# Minibinder substitutions at the interface with a putative phosphoserine phosphatase

The target is putative phosphoserine phosphatase 2 from Acidobacteriota.

Target sequence: MTPLFLLRHGPTSASASGAPLGRLDLSVNADGQAAWPSVKAYLQQLGIQRVLTSELQRARVHALDLGLPCLVLKDLGEQAFGEWEGLPWDQVPGAETYFQNPVLGTPPGGESFARCASRALLAVQGALDGEQSTLVLAHGGPLRAILAHFLGLGLERALDLAWQPFGLTKLEVFGPNRAVLRYHNLPLA

Starting binder sequence: MKYALIIYELNGKPEVKILEAEDYDELFEKFQKAKEELRAKGARGIKYLQGSNMTPEELLEFLRRR

Predicted structure:
């Protein structure tokens, strides 16, 4: 079985409000930057051989700082929320309707969670070699989709997975869509 | 000197280009510029590969093991 680690990026200035960021390229906030040395030190003890991340700096900067071979993949980016990006949810028109069907709901100018999941899974499937211990440092949407894929969960149940900033999940992969879940959302900070 | 690879498909053919710069911020900026130029030429599946202090040969070897 091959270890696969899934890590959600650190907190941003929008973390307290929960505003959807999507493709907005915010950095990890000051608290997250202060926590990173401890998070990095923990990750370095796990025998990780390679890293996958997105182009968004809140994931990319720390992924690259690990110093391991790191593949930056556009399709690991967070679900695009289009015109809703950066707005607190109480200012988003139609938020209540969106949350009634969040798998297929499509923000104007954005994408559904189903679309985000499809592109994230294709990117990971194309990048995993089945032999090397891999860290995916990315965002709540893509990570939920990846975890659900290996556990045989539907996308509705994927959205039920709580995942905090710097929350670490460990899988041991034994097939193209099969893994043992060792732990989920371990707080590294 | 720091190095990275830009990996893409153009006209159905996989291609790899070596990027170099004095630091990693400049390296990623060069990637973003190259990506826009390649996209205009019809390139698809554009990716970026980096590792701390890795030579072009080490990056290419990592890519071949995939």
């Amino acid at each position: 079985m091959t270890p696969l680690f899934l890590l959600r990026h650190g907190p941003t200035s929008a973390s307290a409000s929960g505003a959807p960021l999507g493709r907005l390229d915010l950095s990890v906030n000051a608290d997250g930057q202060a926590a990173w040395p401890s998070v990095k030190a923990y990750l370095q003890q796990l025998g990780i051989q390679r890293v996958l991340t997105s182009e968004l700096q809140r994931a990319r900067v720390h992924a690259l700082d690990l110093g391991l071979p790191c593949l930056v993949l556009k399709d690991l980016g967070e679900q695009a929320f289009g015109e809703w990006e950066g707005l607190p949810w109480d200012q988003v028109p139609g938020a209540e309707t969106y949350f009634q069907n969040p798998v297929l709901g499509t923000p104007p100018g954005g994408e559904s969670f189903a679309r985000c999941a499809s592109r994230a899974l294709l990117a990971v499937q194309g990048a995993l070699d089945g032999e090397q211990s891999t860290l995916v440092l990315a965002h709540g949407g893509p990570l939920r989709a990846i975890l659900a894929h290996f556990l045989g969960l539907g996308l509705e149940r994927a959205l039920d997975l709580a995942w905090q900033p710097f929350g670490l999940t460990k899988l041991e992969v034994f097939g193209p869509n099969r893994a043992v879940l060792r732990y989920h959302n371990l707080p590294l900070a | 000197m720091k190095y990275a690879l830009i990996i893409y498909e153009l006209n159905g053919k996989p291609e790899v280009k070596i990027l170099e710069a004095e630091d990693y911020d400049e390296l990623f900026e060069k990637f973003q510029k190259a990506k826009e130029e390649l996209r205009a030429k019809g390139a698809r599946g554009i990716k970026y590969l980096q590792g701390s202090n890795m030579t072009p040969e080490e990056l290419l070897e990592f890519l071949r093991r995939r």

All structures and binding effects described here are inferred by computation, not observed in experiments.

## Strand 3 and the surrounding helices

There is reason to expect that Y48L weakens binding. In the binder's third strand, Tyr48 forms a backbone hydrogen bond with target Val72 and lies against it, and leucine does the same. Elsewhere, binder Tyr24 gains contact with target Leu64, but binder Ser52 loses its backbone bond to target Gly67. The larger aromatic side chain may help seat the strand along its length, and the starting design remains the parent sequence.

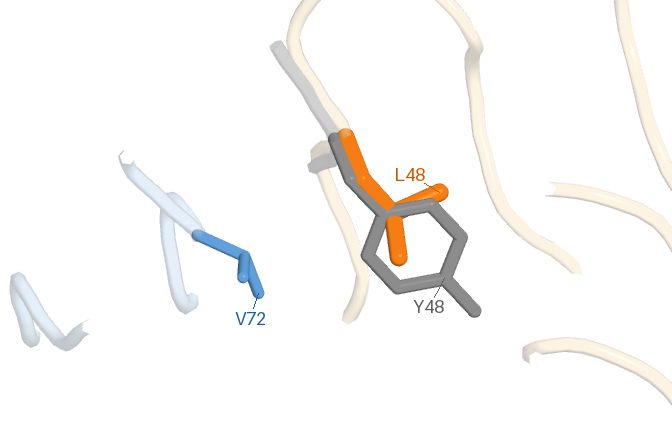
Y48L beside target Val72, with the old side chain in gray, the new one in orange and target residues in blue. In every panel, a dashed line is a polar contact in that particular model; some don't hold up in repeat predictions, and the text doesn't count them.

Following I7M, F28T and R66F together, predicted binding is greatly reduced. In the parent sequence, Ile7 in strand 1 grazes target Leu71, and Phe28 in helix 1 rests on target Arg60. The terminal Arg66 hydrogen-bonds to the backbone of target Gly126, while lying near the like charge of target Arg50. The mutant has no reliable placement on the target. Losing the ring at 28 or the hydrogen bond at 66 could contribute, but the effects cannot be separated.

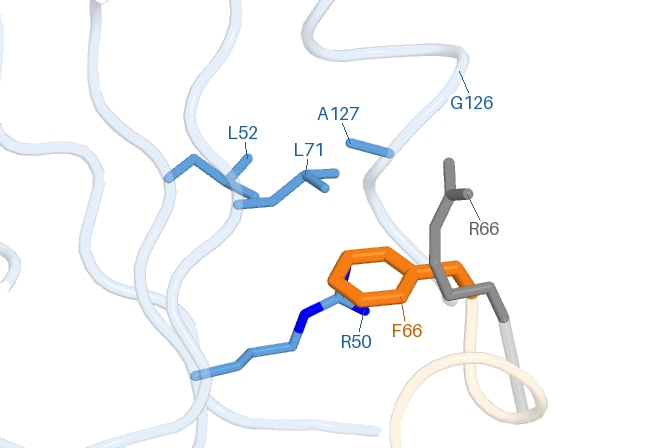
R66F laid onto the parent's pose, with target Arg50, Leu52, Leu71, Gly126 and Ala127.

After K35Y, Y48L and R65E, the binder is predicted to bind far more loosely, and its position becomes uncertain. Lys35 in helix 1 forms a salt bridge with target Glu55, which neutral tyrosine cannot replace, while Arg65 in helix 2 only brushes target Gln132. Since Y48L alone costs less, the other substitutions apparently add to the loss.

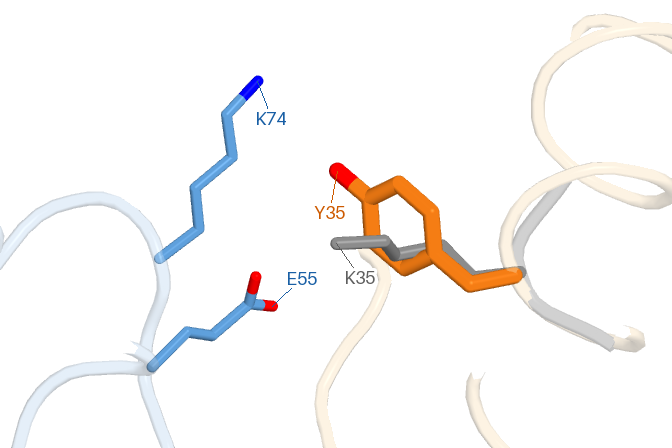
K35Y superimposed on the parent's pose, with target Glu55 and Lys74.

L49W is worth a look, because on its own it severely impairs predicted binding. Leu49 in strand 3 lies against target Cys70 and Leu71. No convincing complex emerges with tryptophan, whose broad, rigid ring may not fit where the two strands meet.

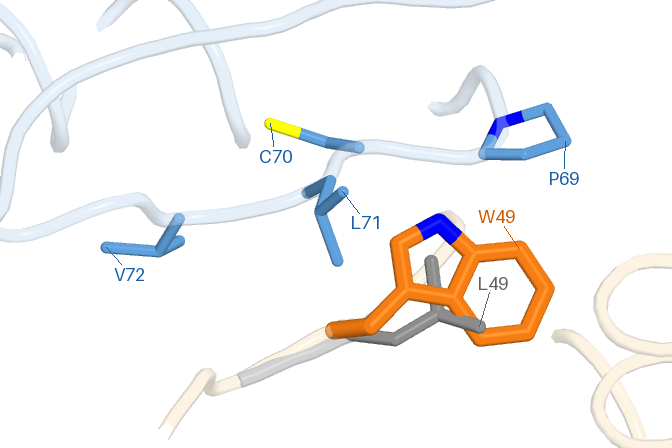
L49W laid onto the parent's pose, with target Pro69, Cys70, Leu71 and Val72.

If the binder is given Q32W, S52T and M54P, it is expected to bind much worse. Gln32 in helix 1 has only marginal contact with target Glu55. In the loop after strand 3, Ser52 both touches and backbone-bonds to target Gly67, and Met54 rests on target Pro69. Branched threonine and rigid proline might reshape this loop, but the mutant's placement is too uncertain to tell.

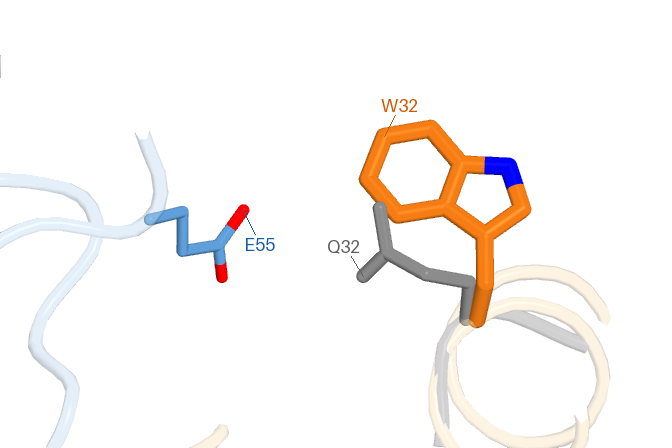
Q32W superimposed on the parent's pose, beside target Glu55.

## The center of the strand pairing

There is reason to expect that Q50Y makes binding much weaker. Binder Gln50 lies against target Leu64 and shares a backbone hydrogen bond with target Cys70. Tyrosine could in principle keep that bond, yet the mutant finds no dependable binding position. A stiff ring may suit this space less well than a flexible chain.

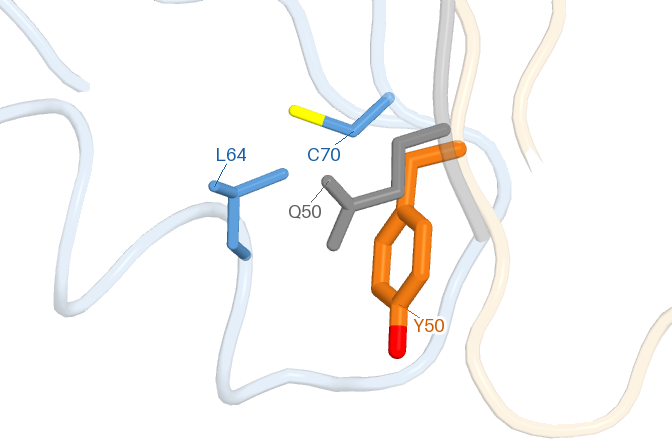
Q50Y with target Leu64 and Cys70.

Following Y48I, modelled binding falls sharply. The pairing of binder Tyr48 with target Val72 gives way to an uncertain arrangement. Isoleucine generally favors strands, so its result, together with that of leucine, suggests that this site needs tyrosine's size or shape more than hydrophobicity alone.

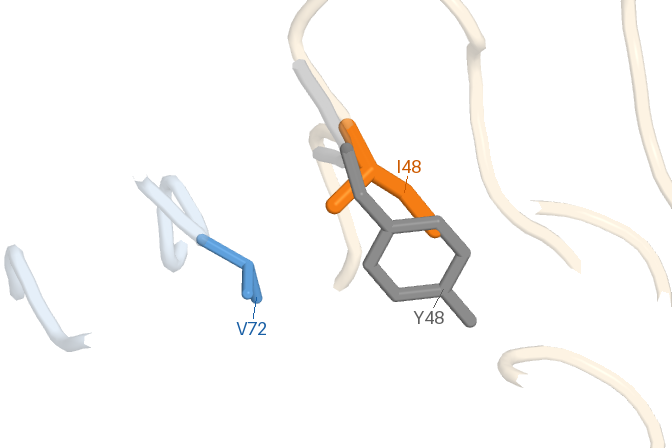
Y48I beside target Val72.

## The flanking helices and adjoining strand

After F28W, Q50H and F62V, the binder is predicted to bind more loosely, with no well-defined position. In the parent sequence, Phe28 meets target Arg60, Gln50 meets target Leu64 and Cys70, and Phe62 in helix 2 lies against target Arg50 and Pro69. Histidine again puts a ring at 50 and valine shortens the reach at 62, but no single substitution can be blamed.

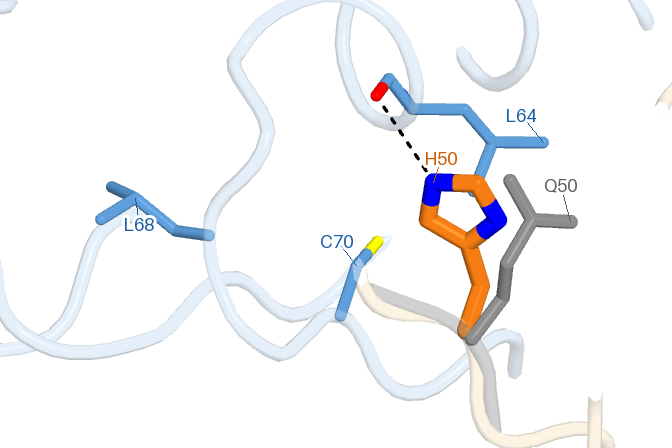
Q50H with target Leu64, Leu68 and Cys70.

F28W with F62E is worth a look, because the pair greatly improves predicted binding. Where Phe28 rests on target Arg60 alone, the larger Trp28 also reaches target Glu55 and Val72. Glu62 keeps the contact with target Pro69 and turns the packing against target Arg50 into a salt bridge. Binder Arg66 also gains contact with target Leu71. Broader coverage and complementary charge plausibly both help, although neither substitution is tested alone. This mutant becomes the parent sequence.

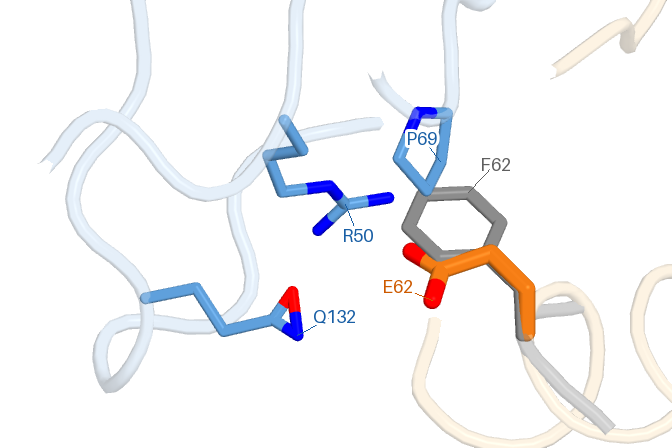
F62E with target Arg50, Pro69 and Gln132.

If the binder is given Q50R, it is expected to bind about as well as before. Arginine keeps glutamine's contact with target Leu64 and its backbone bond to target Cys70, and adds a hydrogen bond to the Leu64 backbone. A flexible polar chain seems acceptable here, but the added bond brings no clear gain, so Gln50 stays.

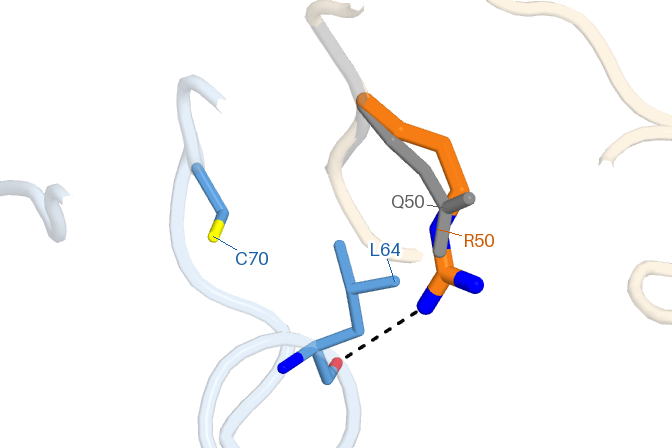
Q50R with target Leu64 and Cys70.

There is reason to expect that L49V with M54I makes binding far weaker. In the current parent sequence, Leu49 touches target Leu71 and Met54 touches target Pro69. Both replacements remain hydrophobic but are shorter and branch next to the backbone. They may reach these partners poorly, although the mutant gives no trustworthy complex to inspect.

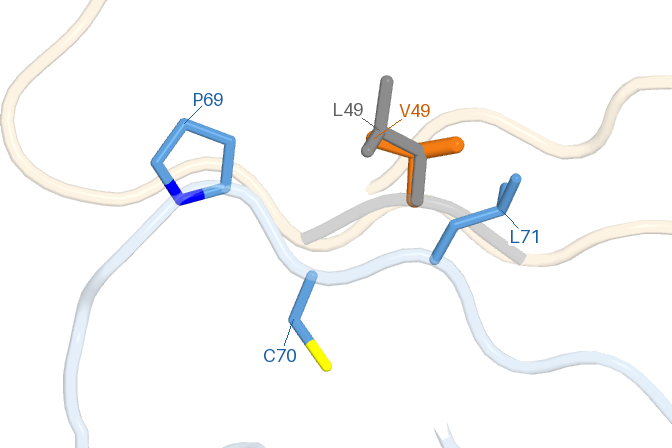
L49V laid onto the parent's pose, with target Pro69, Cys70 and Leu71.

Following W28I, predicted binding is much reduced, and the binder can no longer be placed reliably. Trp28 spans target Glu55, Arg60 and Val72. Isoleucine is smaller and has no aromatic face to offer the arginine, which suggests that this patch calls for a broad ring.

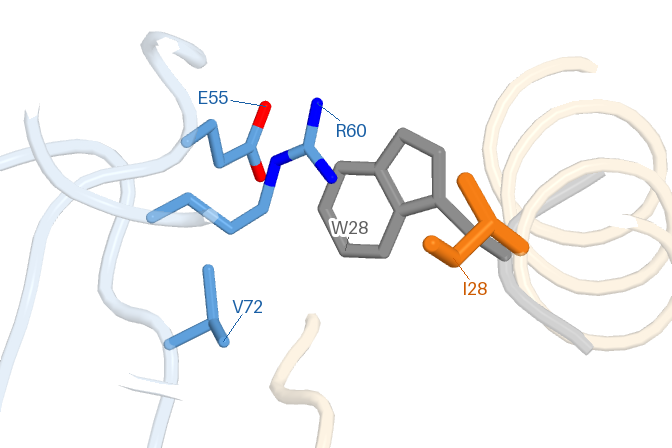
W28I superimposed on the parent's pose, with target Glu55, Arg60 and Val72.

## Strand 3, its following loop and the periphery

After I18V, S52E and L63A, the binder is predicted to bind more tightly. Position 18 in strand 2 and position 63 in helix 2 make no consistent target contact before or after, and Glu52 keeps serine's packing and backbone bond with target Gly67. Elsewhere, binder Lys47 gains contact with target Leu71, and binder Arg65 hydrogen-bonds to target Gln132. Contacts at the substituted sites do not explain the gain, which may reflect a small adjustment of the fold. All three substitutions enter the parent sequence.

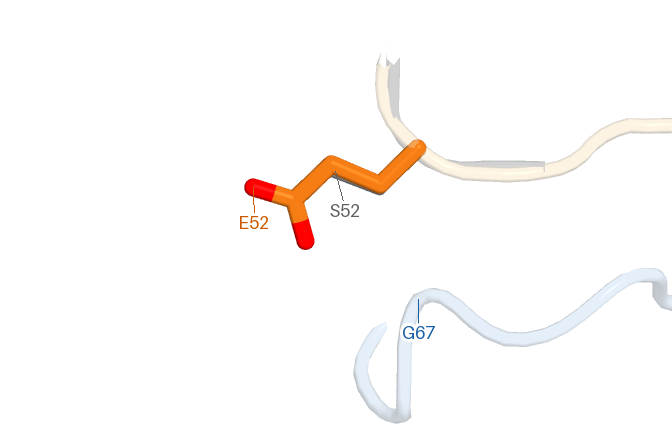
S52E beside target Gly67.

The combination of R39G, Y48R and M54Q is worth a look, because it strongly impairs modelled binding and leaves the complex unresolved. Arg39 in helix 1 sits near the like charge of target Lys74. Glycine removes that charge but tends to destabilize helices. The other substitutions put a charged side chain at target Val72 and a polar one at target Pro69, both nonpolar partners, so any benefit at 39 could be masked.

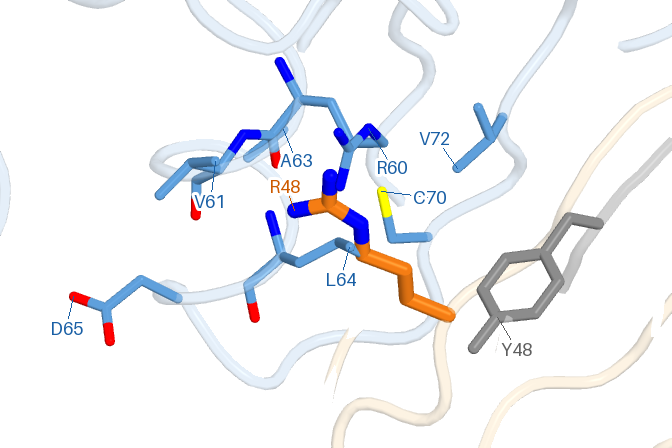
Y48R laid onto the parent's pose, with target Arg60, Val61, Ala63, Leu64, Asp65, Cys70 and Val72.

If the binder is given K47A, it is expected to bind better. Lys47 in strand 3 lies against target Leu71 and Leu73, whereas alanine only skims target Leu71, Val72 and Leu73. The lighter contact does not itself explain the gain, but removing a long, charged side chain from beside these leucines may let the strands settle together more easily. Ala47 joins the parent sequence.

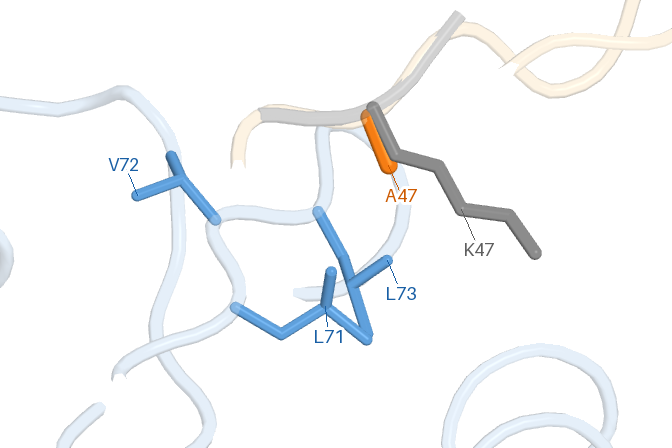
K47A with target Leu71, Val72 and Leu73.

There is reason to expect that Y48P, E52L and R65T together make binding much weaker. They alter the binder residues that meet target Val72, Gly67 and Gln132, respectively, and the mutant has no secure placement. Proline lacks an amide hydrogen and fits poorly in paired strands, so it is a plausible cause, though not an isolated one.

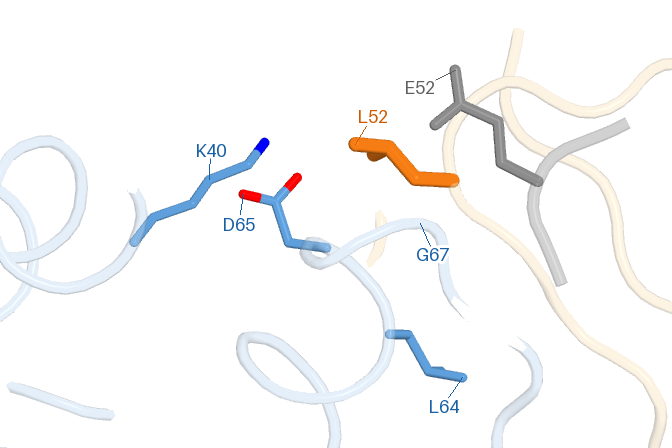
E52L with target Lys40, Leu64, Asp65 and Gly67.

Following Y48A, L49M and M54Q, predicted binding drops steeply, again without a clear binding position. Alanine removes the ring beside target Val72, methionine changes the shape presented to target Cys70 and Leu71, and glutamine makes the partner of target Pro69 more polar. Their separate effects are unknown, and the parent sequence is retained.

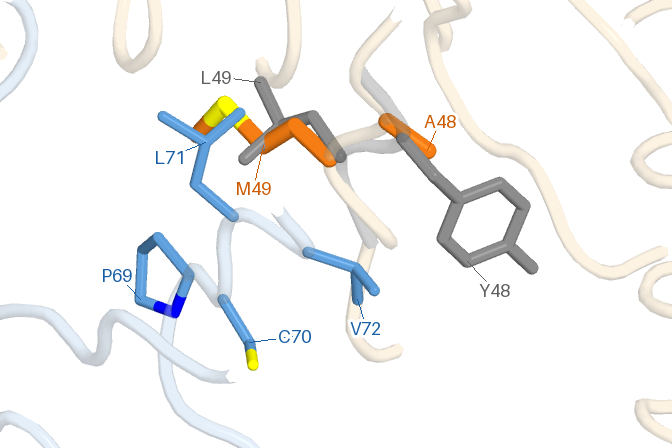
Y48A and L49M superimposed on the parent's pose, with target Pro69, Cys70, Leu71 and Val72.

## The complete interface

The best design carries I18V, F28W, K47A, S52E, F62E and L63A. It is predicted to bind far better than the starting design, with a confidently modelled interface.

Final binder sequence: MKYALIIYELNGKPEVKVLEAEDYDELWEKFQKAKEELRAKGARGIAYLQGENMTPEELLEEARRR

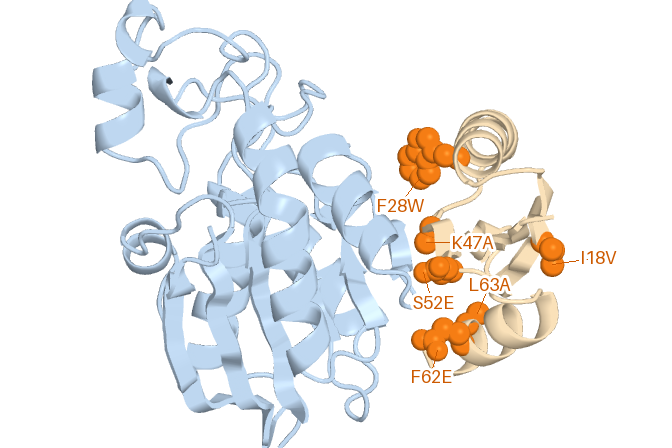
The final complex, with the target in pale blue, the binder in pale orange and side chains that differ from the start as orange spheres.

The predictions favor a binder that lays a strand and loop along target residues 67–72, with backbone hydrogen bonds from binder positions 48, 50 and 52 to target Val72, Cys70 and Gly67. Along this stretch they favor a small side chain at 47, tyrosine at 48, leucine at 49 and flexible, polar glutamine or arginine at 50. Serine and glutamate both fit at 52. Met54 is retained against target Pro69, although its replacements are tested only in combinations.

On the flanking helices, the predictions favor a broad aromatic side chain at 28, with tryptophan covering target Glu55, Arg60 and Val72. The best design also pairs opposite charges, placing Lys35 by target Glu55 and Glu62 by target Arg50, though neither contribution is isolated. The clearest substitutions to avoid are leucine or isoleucine at 48, tryptophan at 49, tyrosine at 50 and isoleucine at 28, each of which lowers predicted binding on its own.